User: The target is a putative L-PSP endoribonuclease family protein from Dikarya, and the binder is an antibody Fv. What is the site like?

Target: MTQPKYYSYPGLGEWAKENFHYSQAIRIGDRILCSGQGGWNPKPDKIDFENLVPEDVAAQVDQAFANCDMNVRHAGGGRGLAQAYKVVTYATDLAAAHEHIVRNLRRWMPENPPIWTELGVAALGAPGMKFEIDVEAYDPEGAKKELA

Starting Fv: VH: QVQLLESGGKLVKPGGSLRLSCAASGFTFSKHDMIWIRQAPGKGLEWISYISSAGWYEIYADSLMGRFTISRDNAKNSLYLQMNSLRTEDTAVYYCARNREPWSDDPDSEDNFGHWGQGTLVTVSS VL: DIVMTQSPLSLPVTPGEPASISCRSSQSFSEKTASRLLEWYLQKPGQSPQLLIYLASKRASGVPDRFSGSGSGTDFTLKISRVEAEDAGVYYCMQNVQFRRTFGGGTKVEIK

Folding the sequences together gives this model.
Amino acid sequence: MTQPKYYSYPGLGEWAKENFHYSQAIRIGDRILCSGQGGWNPKPDKIDFENLVPEDVAAQVDQAFANCDMNVRHAGGGRGLAQAYKVVTYATDLAAAHEHIVRNLRRWMPENPPIWTELGVAALGAPGMKFEIDVEAYDPEGAKKELA
Amino acid sequence: QVQLLESGGKLVKPGGSLRLSCAASGFTFSKHDMIWIRQAPGKGLEWISYISSAGWYEIYADSLMGRFTISRDNAKNSLYLQMNSLRTEDTAVYYCARNREPWSDDPDSEDNFGHWGQGTLVTVSS
Amino acid sequence: DIVMTQSPLSLPVTPGEPASISCRSSQSFSEKTASRLLEWYLQKPGQSPQLLIYLASKRASGVPDRFSGSGSGTDFTLKISRVEAEDAGVYYCMQNVQFRRTFGGGTKVEIK
């Protein structure tokens, strides 16, 4: 029987585990489930929570998707976001974010469009955050390697 | 107009190191993902590396085996490729380019215009 | 990785005659989602590659209408209805279904 494995990518991921007691991803069998990713630098030279993300919403959306791709790969999903089947997006201004979200769905998941829930929210977890995305990925190939 | 100009290609011995640069102008460099592509003499084109617009995420072709590092300096509108442990099979013309979006239906968009630099020749020989 | 196989490798053409270049992918693309993620590039002698066709069939800005692209699934074709001297060069297909793009081996079009 496969035991769940937790993953925290180097940099902000390991920092969050040590300081906020949570992980970036978990493998449950053939699935990789990811914590929400914002538009932050995942490996900053110094962690500056007050200046975590760029001001521009397009830049935040772009980087948040890139962080999801990196996070899935770090958890053993060798194709990254190409393996995502479900996304949930959170934006503090839906109208400003929407076109950038669609552009990134096409960029990172061009072959298989995921199922998607798009939410507007009053605030996100860190100062300046305007966008966050969590993903679920299907990874039977990576599951076989974890058992070996 | 959009311009990308590679530089730094030269003759190096196997095992050596070399840094390539790509100067960008005519567009908002910091808003574009960038790639390197190479072409060995008399051979086809090979995609080798990608960097996100902020410079915080990089992807490499497996054939590089961890020997190359892509980077960018958005304040200087510059893209770089640091090449280490060079081998004779790394001999190629190296091109920088903007990464094209797969589903873009507007070839005149800054995000999707297919601009490549002129290339810079790297020769790895004893 | 998706391997793109082009044929022919060399294509001598008389000016004014049609030309046809084939590109085949090692993996099937979904007709509904990814079957159009194929581009064609032309590299003229001494120049960098230039985008010719995107989304399998759409011409890039400034590309003459004598160029047309078609196909889906594993099989794609670039056609030139009447070859002109300026069309000489090496033609490459490229898939952008996967993030790590791959190119075909190239087809050299020569004007007789």

Model: It spans two helical stretches of the target, one bearing Asp62 and Gln63, the other Arg103, Arg106, Arg107 and Trp108, plus nearby loops. Numbering is sequential along each chain, not by an antibody scheme. Structures and binding outcomes alike are a model's in silico predictions, not measurements. Each round is compared with the incumbent, the best design so far.

User: Does heavy-chain Trp56→Asn improve predicted binding?

Model: Trp56, in CDR-H2, lies against the target's Trp40, Asn41, Pro54 and Gln63. No, a large regression is predicted. The variant cannot be placed reliably, but a small amide probably cannot replace the indole's broad surface.

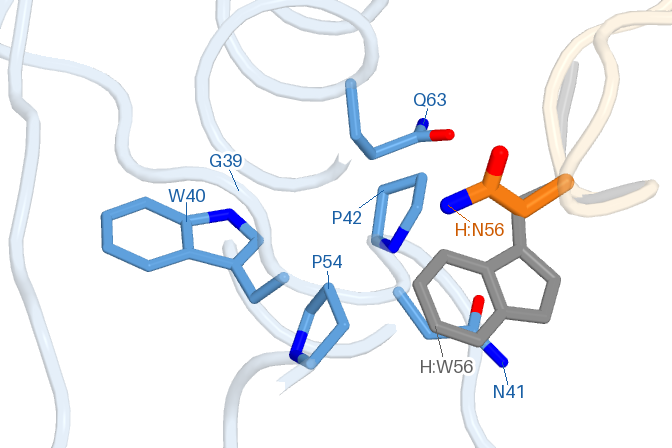
Heavy-chain Trp56→Asn on the incumbent's pose, near target Trp40, Asn41, Pro54 and Gln63, with the old side chain gray, the new orange and the target blue. Only one of the repeated predictions is pictured each time, with dashes for its possible hydrogen bonds; a bond that most other predictions lack is treated as absent in the text.

User: Might heavy-chain Ser53→Arg with light-chain Thr33→Val/Leu37→Phe be expected to bind more poorly?

Model: Ser53, in CDR-H2, grazes target Asp62. In CDR-L1, Thr33 hydrogen-bonds to the target's Glu111 backbone and touches its Pro113, while Leu37 meets its Pro110. Yes, poorer binding is expected. Arg53 finds no stable partner. Val33 and Phe37 both touch target Pro110, and Val33 also meets Glu111, but without the hydrogen bond. No single mutation can be blamed.

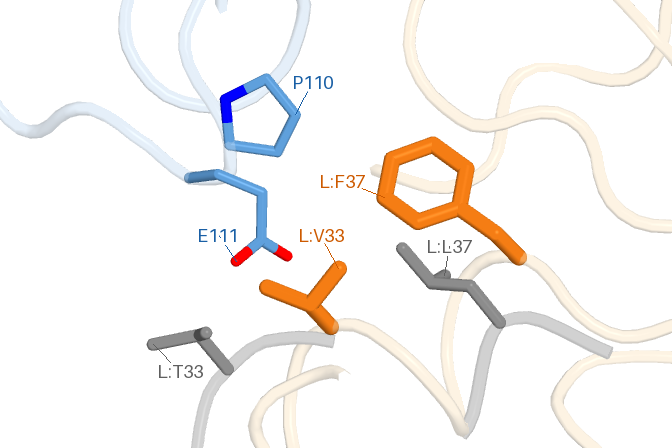
Light-chain Thr33→Val/Leu37→Phe beside target Pro110 and Glu111.

User: I'm thinking about heavy-chain Pro102→Val. Worth it?

Model: This CDR-H3 proline rests on target Arg107 and Pro110. Probably not; binding is predicted to fall. Valine makes no lasting contact, and hydrogen bonds to the target backbone at Pro110 and Glu111 disappear. Proline's rigidity may hold the loop in shape.

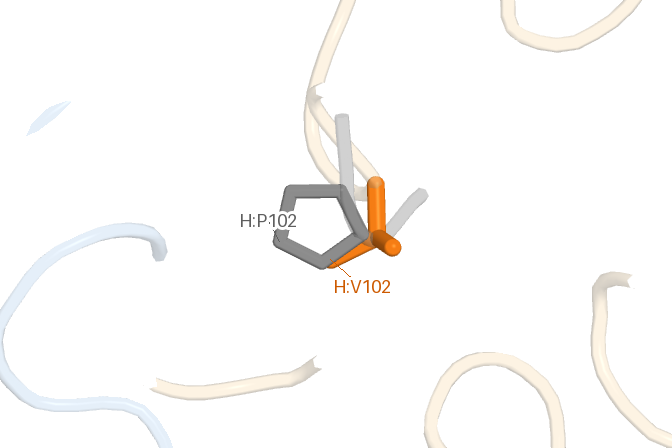
Heavy-chain Pro102→Val, with no target residue close enough to draw.

User: Is heavy-chain Asp33→Asn/Tyr57→Lys/Trp103→Phe an improvement?

Model: Asp33, in CDR-H1, forms a salt bridge with target Arg107. Tyr57, in CDR-H2, contacts target Ala66, Asp69, Met70 and Trp108, hydrogen-bonding to Asp69 and Arg73. Trp103, in CDR-H3, covers target Arg106 and Pro110 and bonds to the latter's backbone. No, a large regression is predicted, with no dependable pose. Disturbing three polar anchors together may be too much, though their effects cannot be separated.

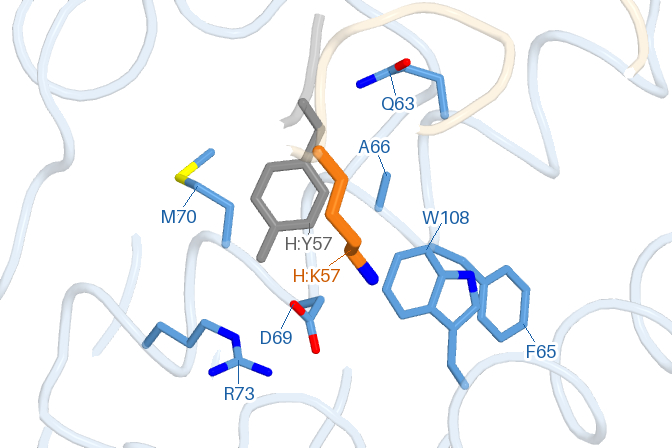
Heavy-chain Tyr57→Lys on the incumbent's pose, near target Ala66, Asp69, Met70, Arg73 and Trp108.

User: Might light-chain Phe99→Leu be expected to weaken binding?

Model: Phe99, in CDR-L3, sits against target Trp108. Yes, weaker binding is expected. Leucine still reaches Trp108, but heavy-chain Tyr50 no longer does. A flat ring may organize the packing around that tryptophan better than a branched side chain.

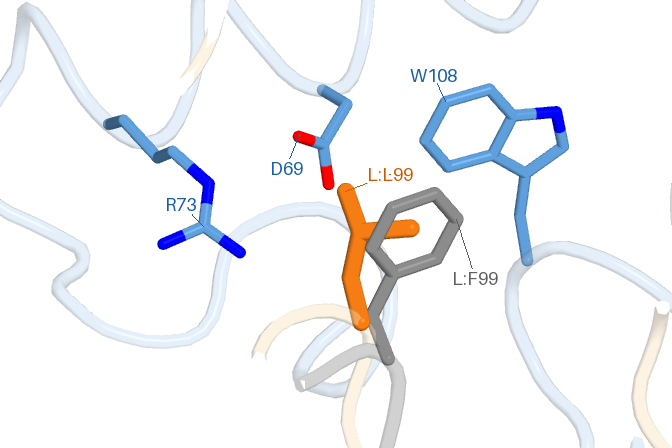
Light-chain Phe99→Leu near target Asp69, Arg73 and Trp108.

User: Is heavy-chain Tyr50→Leu worth trying?

Model: Tyr50 meets target Trp108 from CDR-H2. Probably not; binding is predicted to fall sharply. Leucine has no steady contact, and heavy-chain Tyr57 loses its hold on target Met70 and Arg73. The longer aromatic side chain seems both to reach the target and to support its neighbor.

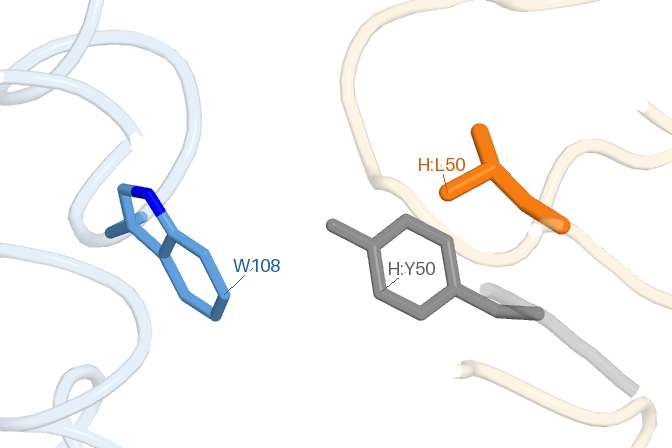
Heavy-chain Tyr50→Leu with target Trp108.

User: Does heavy-chain Trp103→Tyr represent an improvement?

Model: Trp103 lies on target Arg106 and Pro110, with a hydrogen bond to the Pro110 backbone. Yes, an improvement is predicted, and this becomes the incumbent. Tyrosine keeps those interactions. Light-chain Glu31 gains contact with target Pro113, while light-chain Thr33 loses its hydrogen bond. A smaller ring that still donates a hydrogen bond may fit more easily, though the contacts do not clearly explain the gain.

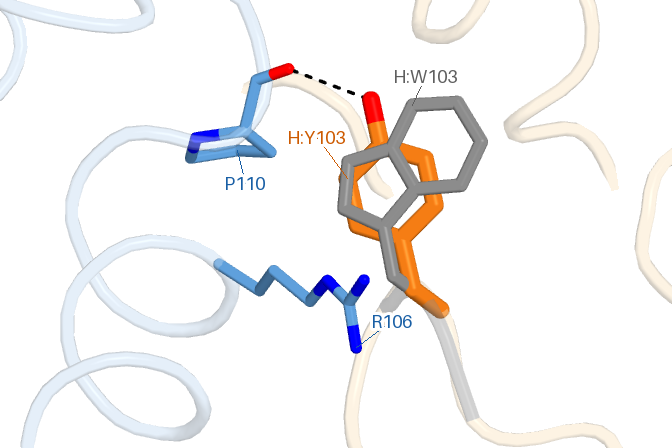
Heavy-chain Trp103→Tyr beside target Arg106 and Pro110.

User: Might heavy-chain Glu101→Asp be expected to bind more poorly?

Model: Glu101, in CDR-H3, forms a salt bridge with target Arg107. No; it is predicted to bind better, and is carried forward. Aspartate keeps the bridge and also nestles against the arginine. Being one carbon shorter, it may hold the same charge in place with less flexibility.

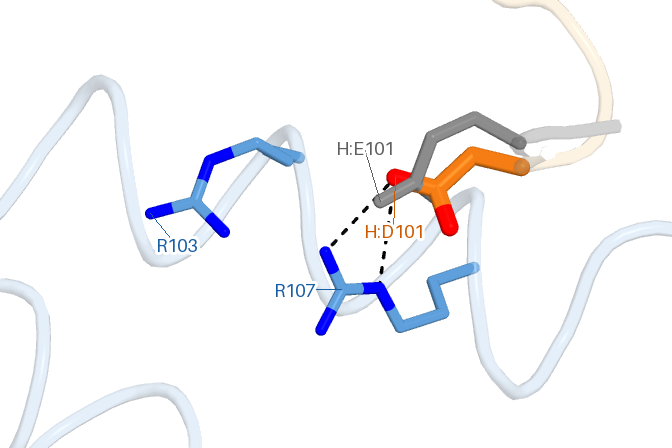
Heavy-chain Glu101→Asp with target Arg103 and Arg107.

User: How about heavy-chain Asp33→Asn/Ser52→Leu/Phe113→Ile? Worth it?

Model: Asp33 pairs with target Arg107, Ser52 in CDR-H2 brushes target Gln63, and Phe113 in CDR-H3 has no stable target contact. Probably, yes. A gain is predicted, and all three join the incumbent.

The pose shifts. Asn33 hydrogen-bonds to target Asp62, Leu52 presses on target Asp62 and Gln63, and Ile113 stays unengaged. Heavy-chain Asp101 and Tyr103 now reach target Arg103, while heavy-chain Tyr50 leaves target Trp108 and heavy-chain Tyr57 leaves target Asp69. Removing a negative charge near Asp62 and adding packing there could both help, but this round cannot separate the two.

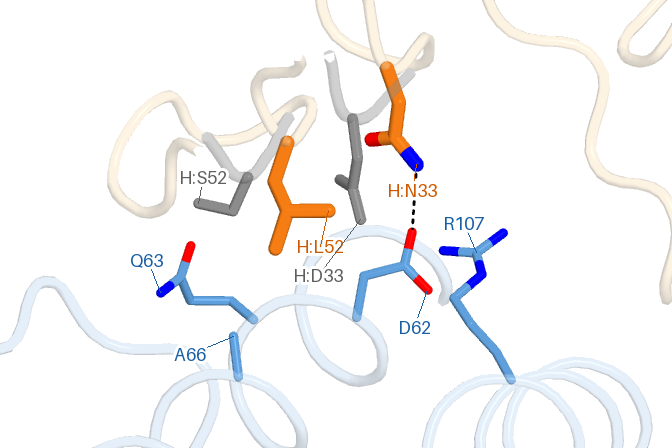
Heavy-chain Asp33→Asn/Ser52→Leu near target Asp62, Gln63, Ala66 and Arg107.

User: Does heavy-chain Asn33→Asp/Asp106→Glu with light-chain Ser30→Gly improve predicted binding?

Model: Asn33 bonds to target Asp62, Asp106 in CDR-H3 has no regular partner, and Ser30 in CDR-L1 hydrogen-bonds to target Glu111. No, a regression is predicted. Asp33 regains target Arg107 but sits near the like-charged Asp62, and heavy-chain Asp101 loses its salt bridges. Neither Glu106 nor Gly30 holds the target. Repulsion and the lost bonds are both plausible causes.

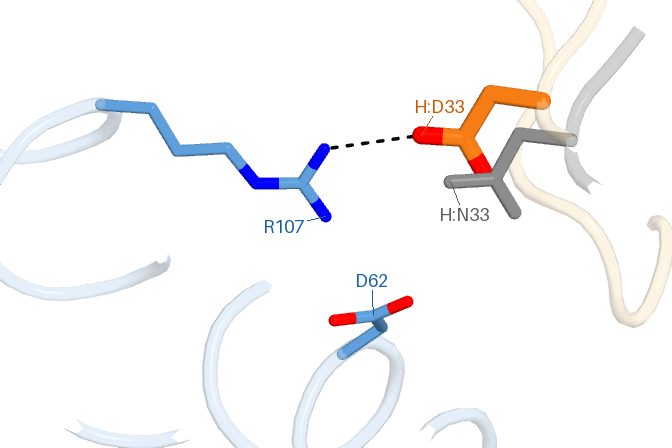
Heavy-chain Asn33→Asp with target Asp62 and Arg107.

User: Might heavy-chain Ser104→Ile be expected to bind less well?

Model: Ser104, in CDR-H3, only skims target Arg103. No; predicted binding is similar, so the incumbent stays. Isoleucine leans on target Glu99 and Arg103, but heavy-chain Asp101 loses its bridge to target Arg107, perhaps cancelling any benefit.

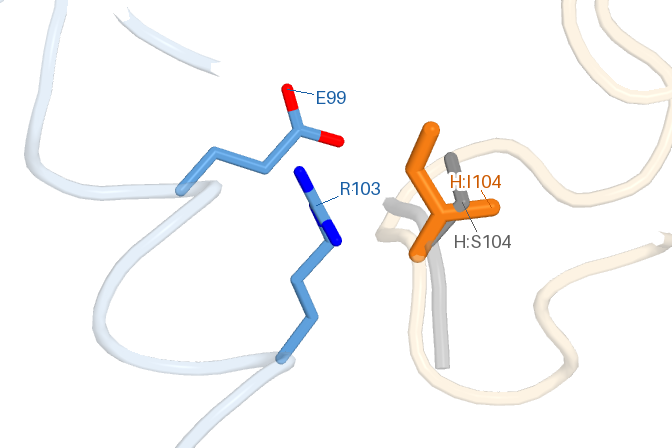
Heavy-chain Ser104→Ile beside target Glu99 and Arg103.

User: Would heavy-chain Tyr103→Lys be worthwhile?

Model: Tyr103 now lies against target Arg103, Arg106 and Arg107. Probably not; binding is predicted to drop. Lysine finds no firm contact and the pose moves, with heavy-chain Glu110 and Asp111 taking over the salt bridges of Asp101. An aromatic ring suits arginines, whereas another positive charge is probably repelled.

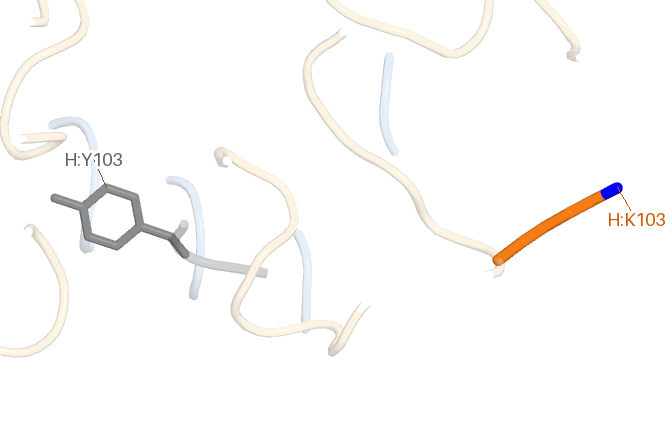
Heavy-chain Tyr103→Lys, with no target residue close enough to draw.

User: Is heavy-chain Ser53→Leu an improvement?

Model: Ser53 now just reaches target Ala59. No, a large regression is predicted. Leucine settles on Ala59, but heavy-chain Lys31, Asn33 and Leu52 lose target Asp56, Asp62 and Gln63, respectively. Bulk here may push the neighbors away, which would also fit the earlier round containing arginine.

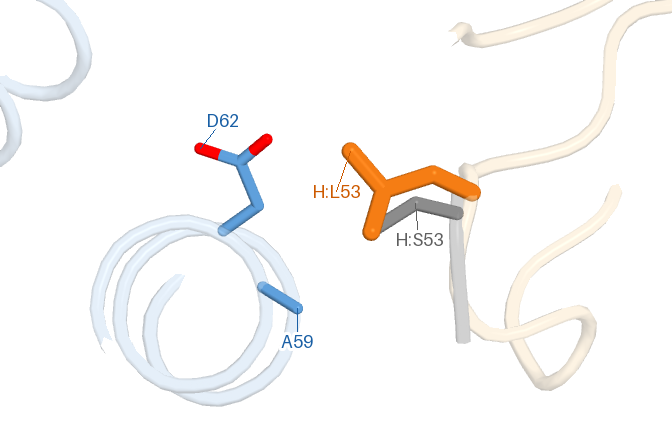
Heavy-chain Ser53→Leu near target Ala59 and Asp62.

User: Might heavy-chain Asn33→Trp be predicted to bind more poorly?

Model: Asn33 supplies a hydrogen bond to target Asp62. Yes, much poorer binding is expected. Tryptophan makes no lasting contact and the pose shifts. New salt bridges form elsewhere, but heavy-chain Asp101 loses its own. The indole is probably too large for this spot.

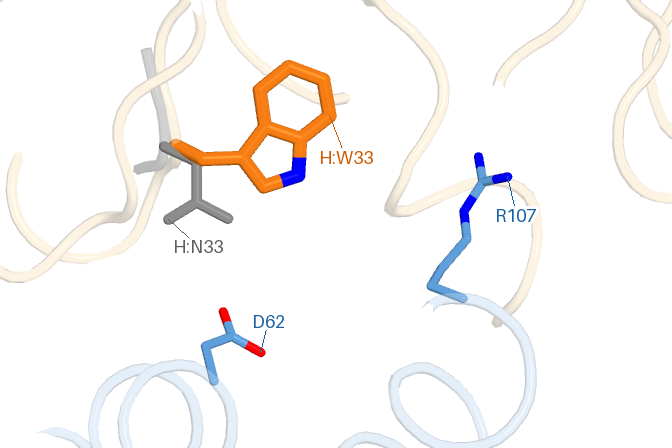
Heavy-chain Asn33→Trp with target Asp62 and Arg107.

User: I'm considering light-chain Thr33→Ile. Worth it?

Model: In the incumbent, Thr33 has no stable target contact. Not for binding; no change is expected, and it is not kept. Isoleucine touches target Arg106, and light-chain Val97 and Gln98 gain backbone hydrogen bonds to target Arg107. Heavy-chain Asp101 loses its bridge to that arginine and light-chain Ser30 a bond to target Glu111, so the changes may balance.

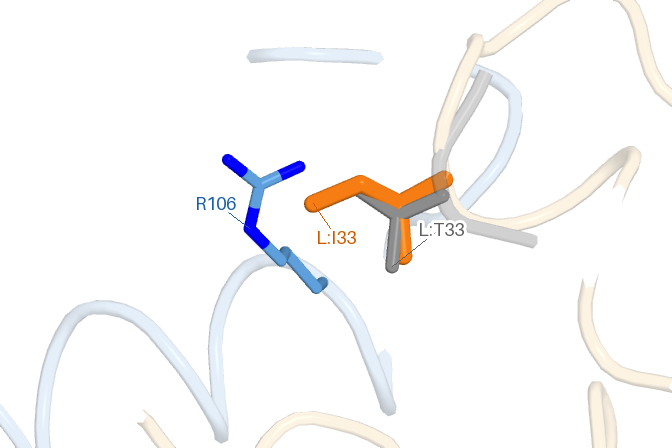
Light-chain Thr33→Ile beside target Arg106.

User: Does heavy-chain Asp106→Val improve modelled binding?

Model: Asp106 has no consistent partner on the target. No; predicted binding is neither better nor worse, and the incumbent stands. Valine is equally unengaged, which probably explains why losing the charge matters little.

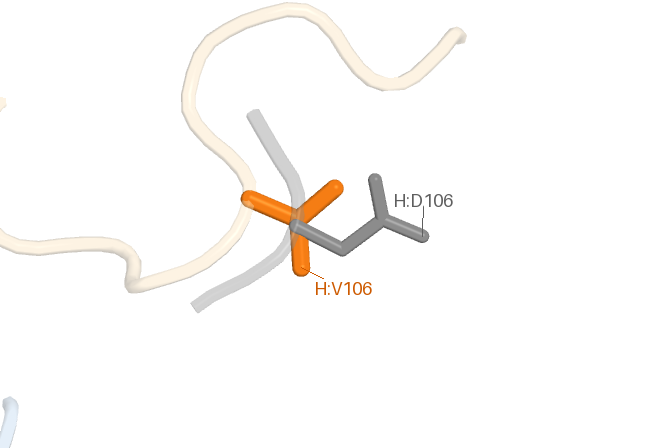
Heavy-chain Asp106→Val, with no target residue close enough to draw.

User: Might light-chain Thr33→Trp be expected to weaken binding?

Model: Thr33 still lacks a steady contact. No; binding is expected to be similar, and threonine stays. Like isoleucine, tryptophan reaches target Arg106, while target Arg107 trades heavy-chain Asp101 for light-chain backbone bonds. This position seems to tolerate bulk without profiting from it.

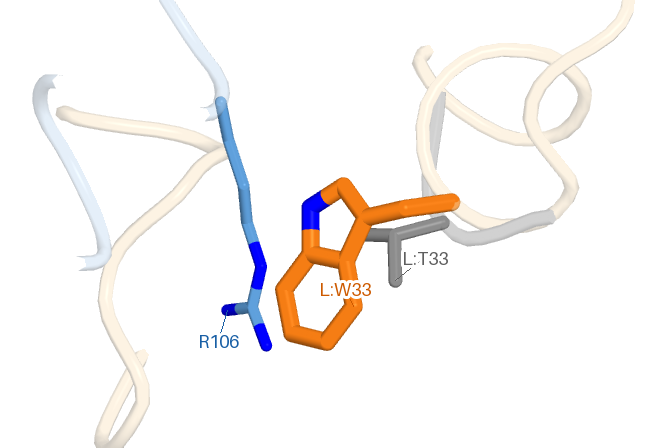
Light-chain Thr33→Trp beside target Arg106.

User: Which design is best overall?

Model: The one carrying heavy-chain Asp33→Asn/Ser52→Leu/Glu101→Asp/Trp103→Tyr/Phe113→Ile, with the light chain unchanged. It is predicted to bind far better than the start, and its interface is modelled with confidence.

Final Fv: VH: QVQLLESGGKLVKPGGSLRLSCAASGFTFSKHNMIWIRQAPGKGLEWISYILSAGWYEIYADSLMGRFTISRDNAKNSLYLQMNSLRTEDTAVYYCARNRDPYSDDPDSEDNIGHWGQGTLVTVSS VL: DIVMTQSPLSLPVTPGEPASISCRSSQSFSEKTASRLLEWYLQKPGQSPQLLIYLASKRASGVPDRFSGSGSGTDFTLKISRVEAEDAGVYYCMQNVQFRRTFGGGTKVEIK

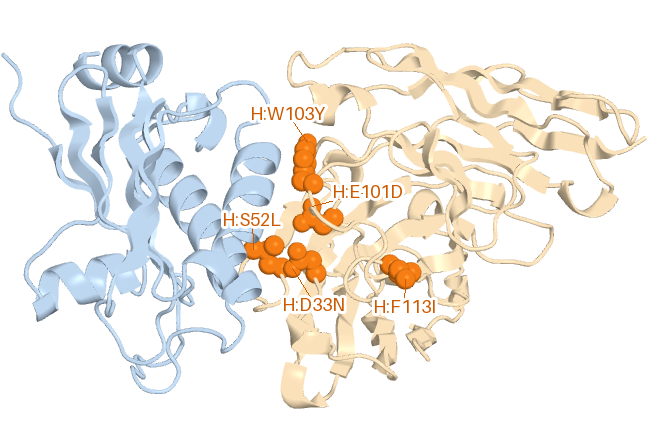
The final complex, with the target pale blue, the binder pale orange and the mutated side chains as orange spheres.

User: What does this target want from a binder?

Model: At the target's Arg103, Arg106 and Arg107, the predictions favor a short acid, a rigid loop residue and an aromatic ring: heavy-chain Asp101, Pro102 and Tyr103. Near target Asp62 and Gln63 they favor neutral, polar Asn33 with hydrophobic Leu52 on the heavy chain, though these arrived together. They also favor keeping the aromatics: heavy-chain Trp56 against target Trp40 and Pro54, and heavy-chain Tyr57 and light-chain Phe99 around target Trp108, where heavy-chain Tyr50 mattered in the starting pose. Light-chain Ser30 adds hydrogen bonding to target Glu111.

The predictions disfavor bulk at heavy-chain 33 and 53, positive charge at heavy-chain 103, and possibly an acid beside target Asp62. Extra hydrophobic contact from heavy-chain 104 or light-chain 33 brings no predicted gain.